The target is the Tat pathway signal sequence domain protein from Oricola, or possibly one domain of it.

Target sequence: MKQAGRHSHVWQVRAAISLACVLALSGPVFSQDKAPAPHLSLELNALQQIEESCRIVFLAENRLGADLEALAYETVLIGTDGVVDRLTLFDFQALPEGRKRVRQFDLDNAKCGAIGSVLINGAASCSGSGLSGDECIDRLRVTSKTAVELAG

Starting binder sequence: GSITLEITNPKVVERLKSVGVKGNPKPAAEGGLLVEKVRPVDADDPESPKDMPIRIVKFLINKALPKEPVTFEELSKLSMDELKKFLNKKLE

Predicted structure:
Amino acid sequence: MKQAGRHSHVWQVRAAISLACVLALSGPVFSQDKAPAPHLSLELNALQQIEESCRIVFLAENRLGADLEALAYETVLIGTDGVVDRLTLFDFQALPEGRKRVRQFDLDNAKCGAIGSVLINGAASCSGSGLSGDECIDRLRVTSKTAVELAG
Amino acid sequence: GSITLEITNPKVVERLKSVGVKGNPKPAAEGGLLVEKVRPVDADDPESPKDMPIRIVKFLINKALPKEPVTFEELSKLSMDELKKFLNKKLE
């Protein structure tokens, strides 16, 4: 079922006319150079079994308006049986503003097929000039390209 | 690279769970917590394996006692045994 609620009218335009109307009609939102709200995007991009380790691939994009000199997330791995597996601190290190970075992590003694979901529970580090430290959680946007859900 | 710290002190485990640290009972026998820290495969900066447990302990203390934060520098002066005792003393 595709949620198309009447409030999602823009979707139909995007499907049929958006290539033309957006350029001409909605110019104010895009011709005025209005910056999107500050955010940090985190995408669970892939899981790859490497012997006894599960390699988790994230794609991160820092759009907070300032460089991150240190980023680390407190995460909870939840098994496919719904049971909390382990708490893992993923150290994303520095993420320059405006750049996409791939961060790959090997979880020792882990079967990728046993991971049901990944919950971002908090930020262990969120530091950068002009940042208060709450932005990495408060402005976090998560997605997943895999069957494993990324939530937070 | 990753480092795992196992926390088995029941009072510390209870304290950490009360502030939202969710543990994995399976690798930690009889209700302990495993806290893992993982660096990227191609880490941008060097981090000594000695430093990873320190950062885990710093994270745990600062999450459980946010009004009494500890610094990396304070903890870096401790041996591994002292670090574990410090964690227990702070959170018991």

All structures here are computed rather than measured, so every effect on binding is a prediction.

The predicted binding call for the first replacement, K63R, is essentially no change. In the starting design, our baseline, the binder's helical K63 packs against target E74 and forms a salt bridge with it. Arginine loses the packing but keeps the bridge, which suggests that either positive side chain serves. K63 stays.

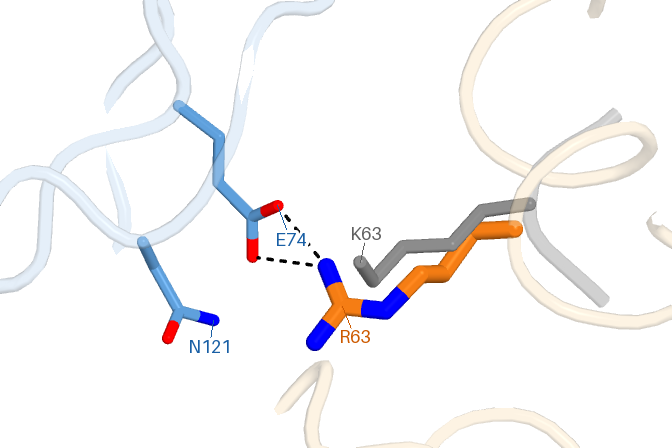
Binder replacement K63R is shown near target E74 and N121, with the old side chain gray, the new one orange and target residues blue. Only one of the repeated predictions is pictured each time, with dashes for its possible hydrogen bonds; only those that persist from model to model count as bonds in the text.

Put simply, V35A, E36A and F59D together are predicted to make the binder stick far less tightly. Binder V35 only grazes target L87, but E36 pairs its backbone with target L87 and L89, hydrogen-bonds to T88 and forms a salt bridge with R86. Binder F59 packs against target E74, L89 and A124. Alanine cannot make the salt bridge, and aspartate would put a negative charge beside E74. Either could matter, but the variant has no reliable pose to inspect, and it is dropped.

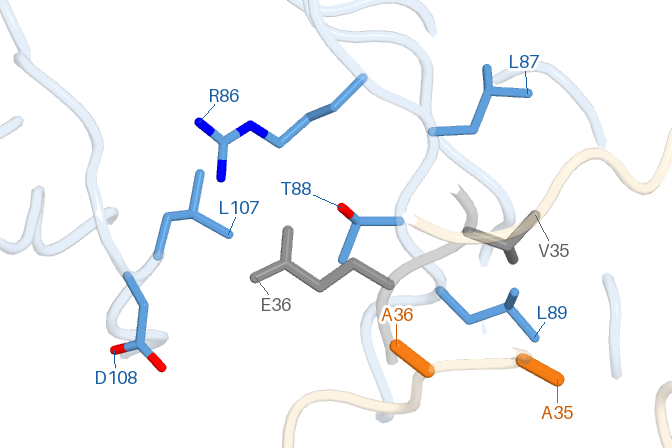
Binder replacements E36A and V35A are shown with target R86, L87, T88 and L89.

With V41A, A43D and D45Y in place, predicted binding falls sharply. The binder's loop residue V41 makes backbone hydrogen bonding with target Q104 and packs against Q104, F105 and D106, whereas A43 and D45 merely brush target Q93. Shrinking the valine is a plausible cause, though no dependable complex emerges and the replacements cannot be separated. None is kept.

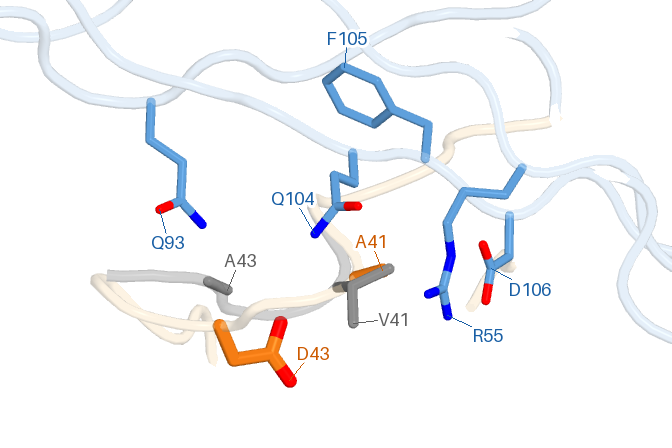
Binder replacements V41A and A43D are shown with target Q93, Q104, F105 and D106.

For V35A, E36Y and D44W, the computed call is a large loss. In the baseline, binder E36 and D44 form salt bridges with target R86 and R103, respectively. Aromatic rings remove both charges and add bulk, which may explain why the model cannot settle on a pose. V35A shares the uncertainty, and the baseline stands.

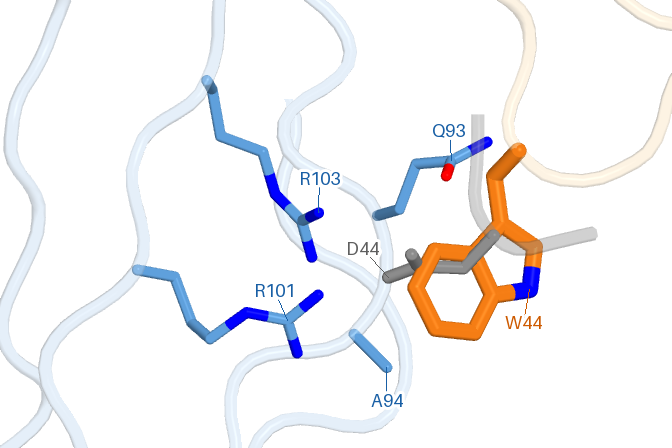
Binder replacement D44W is shown near target Q93, R101 and R103, with the variant laid onto the earlier design's pose.

The variant combining S2N, N24L and L34E is expected to stick far less tightly. Binder S2 hydrogen-bonds to target D108, N24 rests against R86, and L34 lightly touches L87. These modest contacts do not explain so large a loss, and the variant's placement is too uncertain to help. It is set aside.

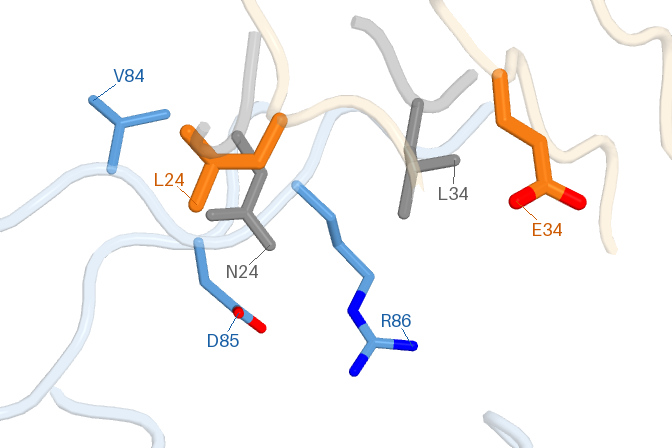
Binder replacements N24L and L34E are shown with target V84, D85 and R86.

With P25V, E36K and F59I, modeled binding drops steeply. Binder P25 has only a glancing contact with target V84. Lysine at 36 would face the positive target R86, turning attraction into repulsion, and isoleucine at 59 lacks the ring that lies against target L89 and A124. These remain inferences, since no credible pose results, and the variant is discarded.

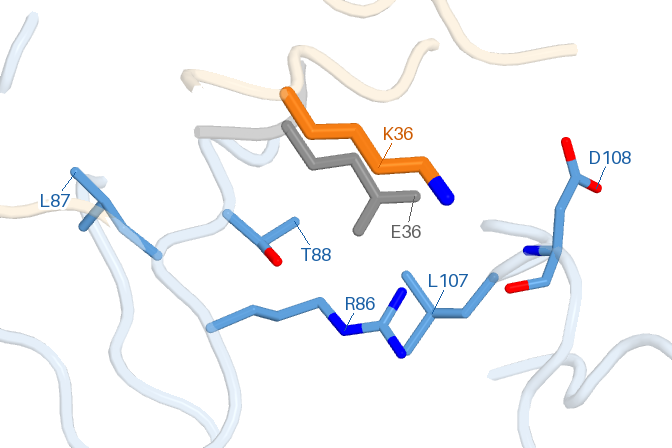
Binder replacement E36K is shown with target R86, L87 and T88.

The predicted call for K22Q is a gain. The binder's loop lysine packs against target V84, while the glutamine just skims V76 and L87. The contacts alone do not account for the improvement, although a neutral side chain may be easier to accommodate beside these hydrophobic residues. This variant becomes the baseline.

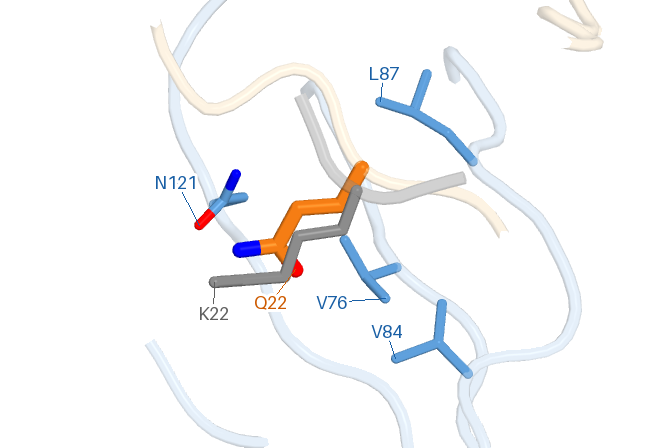
Binder replacement K22Q is shown with target V76, V84, L87 and N121.

Put simply, V38Q is predicted to leave the binder sticking about as before. Binder V38 pairs its backbone with target L89 and D91 and packs against T88, F90 and F105. Glutamine keeps the pairing and the F90 contact, trading the other packing for a hydrogen bond to the backbone of target D106. Nearby, binder E36 gains a backbone hydrogen bond to target T88 but loses its salt bridge with R86. The exchanges seem to cancel, and the baseline keeps valine.

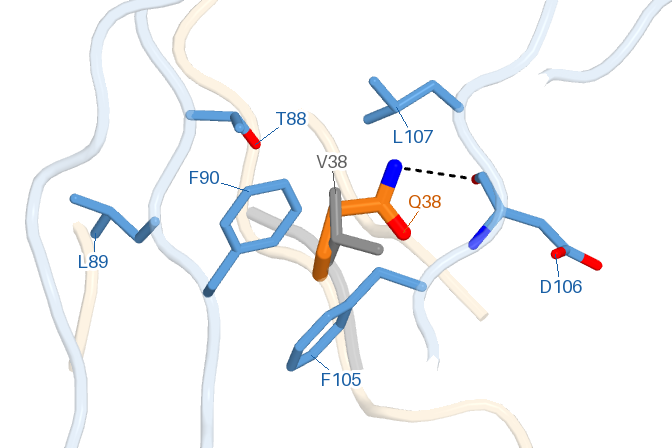
Binder replacement V38Q is shown with target T88, F90, F105 and D106.

With K37Y in place, predicted binding rises greatly. The binder's strand lysine packs against target L89 and forms a salt bridge with D91. Tyrosine packs against both and hydrogen-bonds to D91. In addition, binder V35 now packs against L89, and binder E47 no longer sits close to the like-charged D91. A broad ring with a polar tip appears to suit this mixed hydrophobic and acidic surface better than a flexible charge does. Y37 joins the baseline.

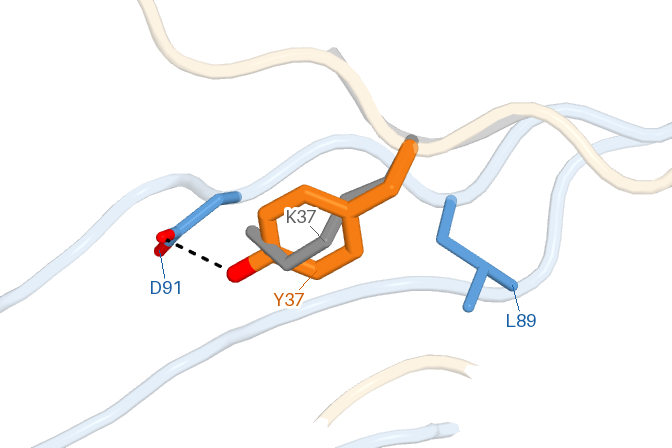
Binder replacement K37Y is shown with target L89 and D91.

The computed call for V38W is a large loss. Tryptophan retains valine's backbone pairing, hydrogen-bonds to target T88 and reaches D106, L107 and D108, but leaves F105. Meanwhile, binder E36 loses its backbone pairing with target L87, and binder V35 comes away from L89. The large ring probably disturbs the neighboring strand, so touching more of the target need not mean a better fit. The replacement is rejected.

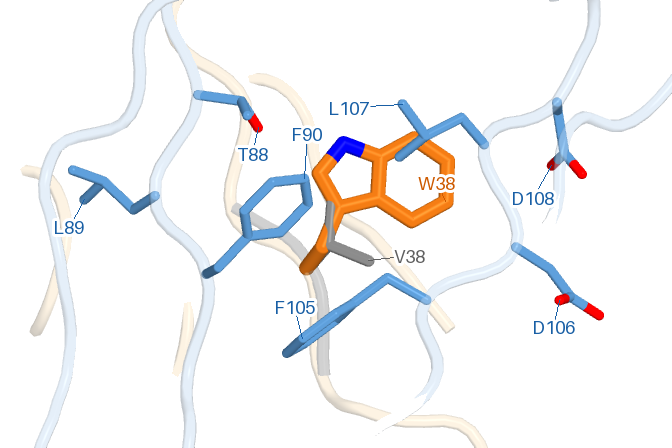
Binder replacement V38W is shown with target T88, F90, F105, D106, L107 and D108.

D42Y should, by the model, leave the binder sticking about as tightly as before. The binder's loop aspartate has no consistent target contact, and tyrosine only brushes Q104. Binder V41 gains packing against target R55 and F105, while binder D45 loses a hydrogen bond to Q93. The ring seems to find little to lie against, and D42 stays.

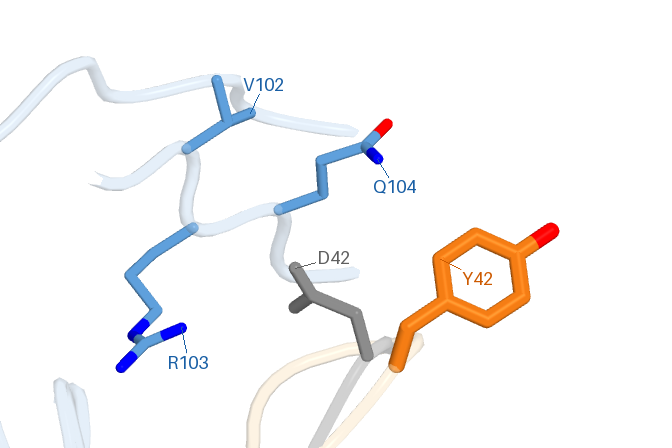
Binder replacement D42Y is shown with target V102, R103 and Q104.

With P27H, A28Y and V38Q together, predicted binding rises. Binder positions 27 and 28, in a helix, make no lasting target contact before or after. This time Q38 preserves valine's backbone pairing and its packing against target T88, F90 and F105, while adding contact with L107 and a hydrogen bond to the D106 backbone.

Elsewhere, binder G20 gains a backbone hydrogen bond to target N121, and binder P25 packs against V83 and V84. Binder N24 loses its packing against target R86, as do V35 and Y37 against L89. Since V38Q alone made little difference on an earlier baseline, no single replacement can take the credit. All three are carried forward.

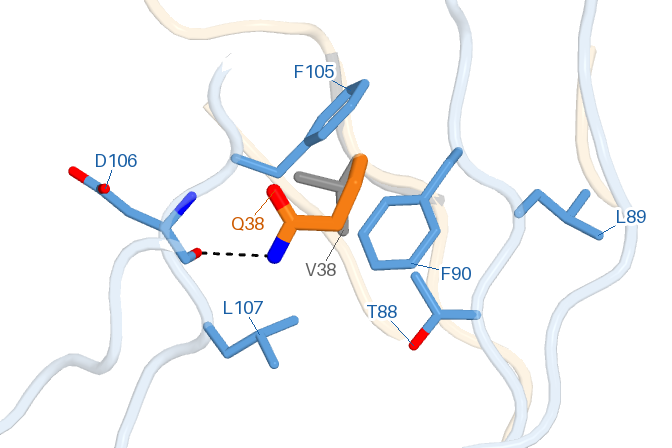
Binder replacement V38Q is shown with target T88, F90, F105, D106 and L107.

The predicted call for L34V is no real change. Leucine and valine alike make only marginal contact with target L87, so shortening this binder side chain probably gives up little. Binder E47, which is near target D91 again in the current baseline, moves away without evident benefit. L34 stays.

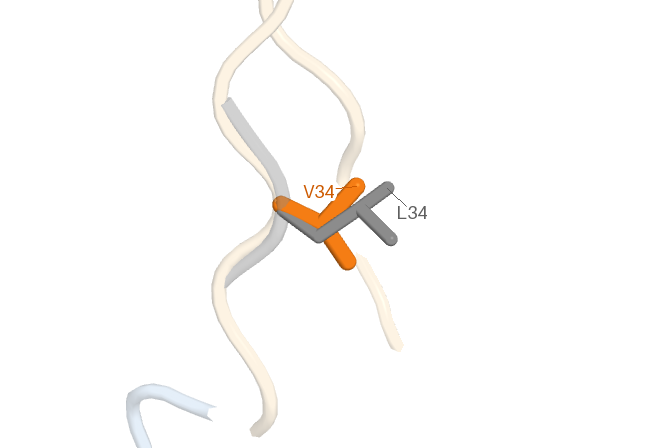
Binder replacement L34V is shown, with no target residue close enough to be drawn.

Put simply, G32R, K58R and E92Q are predicted to make the binder stick far less tightly. Binder G32 and E92 have no regular target contact, and K58 only grazes target A124 and S125, so the contacts offer no explanation. Losing a flexible loop glycine might disturb the binder's own shape, but that is conjecture, and the variant yields no trustworthy pose. It is dropped.

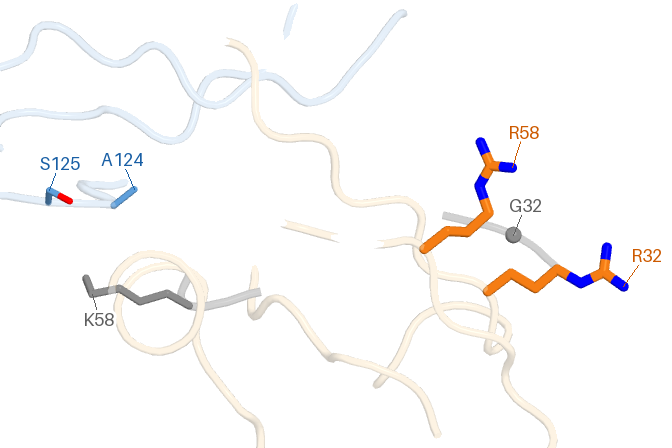
Binder replacements K58R and G32R are shown with target A124 and S125, with the variant laid onto the earlier design's pose.

With P25K in place, modeled binding falls. The binder's proline packs against target V83 and V84. Lysine keeps V83 and adds a salt bridge with D81 and backbone hydrogen bonding with D85. However, binder N24 loses its hydrogen bond and packing with D85, and binder G20 loses its bond to N121. The rigid proline may hold this stretch in an arrangement worth more than the new salt bridge, and it is retained.

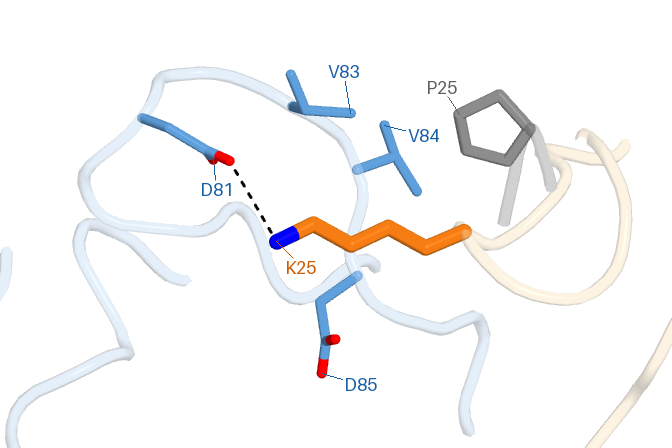
Binder replacement P25K is shown with target D81, V83, V84 and D85, with the old binder laid onto the new pose.

For K58E, the computed call is little or no change. The binder's lysine skims target A124 and S125, and glutamate has no persistent contact at all. Contacts shift elsewhere, with binder Y37 regaining target L89 and Q38 losing L107, among others. Tolerating a charge reversal suggests that position 58 contributes little to the interface. K58 stays.

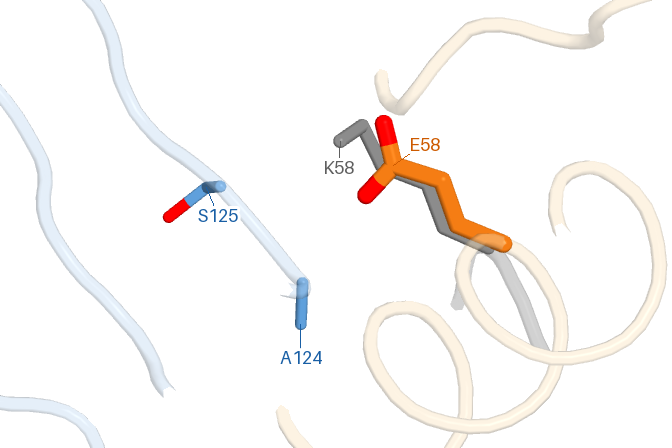
Binder replacement K58E is shown with target A124 and S125.

L34S is expected to leave the binder sticking much as before. Serine, like leucine, just brushes target L87. As with valine, a smaller side chain seems to cost little at this peripheral binder position, even when it is polar. The baseline is unchanged.

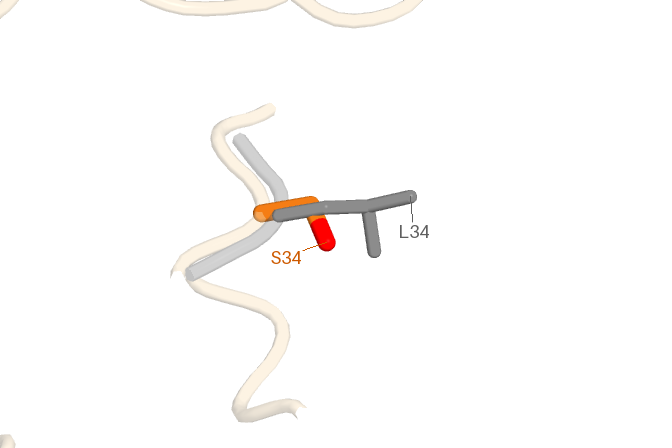
Binder replacement L34S is shown, with no target residue close enough to be drawn.

The best design overall carries K22Q, P27H, A28Y, K37Y and V38Q. Its modeled interface is confident, and it is predicted to bind far better than the starting design.

Final binder sequence: GSITLEITNPKVVERLKSVGVQGNPKHYAEGGLLVEYQRPVDADDPESPKDMPIRIVKFLINKALPKEPVTFEELSKLSMDELKKFLNKKLE

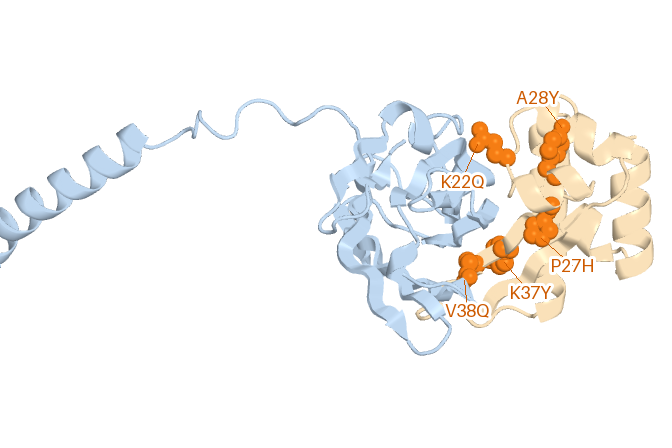
The whole final complex is shown with the target pale blue, the binder pale orange and the side chains that differ from the start as orange spheres.

The predictions favor a binder whose strand, at positions 36 and 38, pairs its backbone with target L87, L89 and D91. The clearest side-chain preference is tyrosine over lysine at 37, packing against and hydrogen-bonding to target D91. Position 38 accepts valine or glutamine against target T88, F90 and F105. Beside the target's hydrophobic V76 to V84 region, the models prefer neutral glutamine at binder 22 and proline at 25, while lysine or arginine at 63 meets target E74.

Other features persist in the best design but were never tested alone. Acidic binder E36 and D44 face target R86 and R103, binder P40 and V41 pack against target F105, and the binder's F59 ring lies against L89 and A124. Binder positions 34, 42 and 58 tolerate the single replacements tried, with no predicted gain. The predictions argue against tryptophan at 38, lysine at 25 and, less certainly, combinations that strip away those acidic or hydrophobic contacts.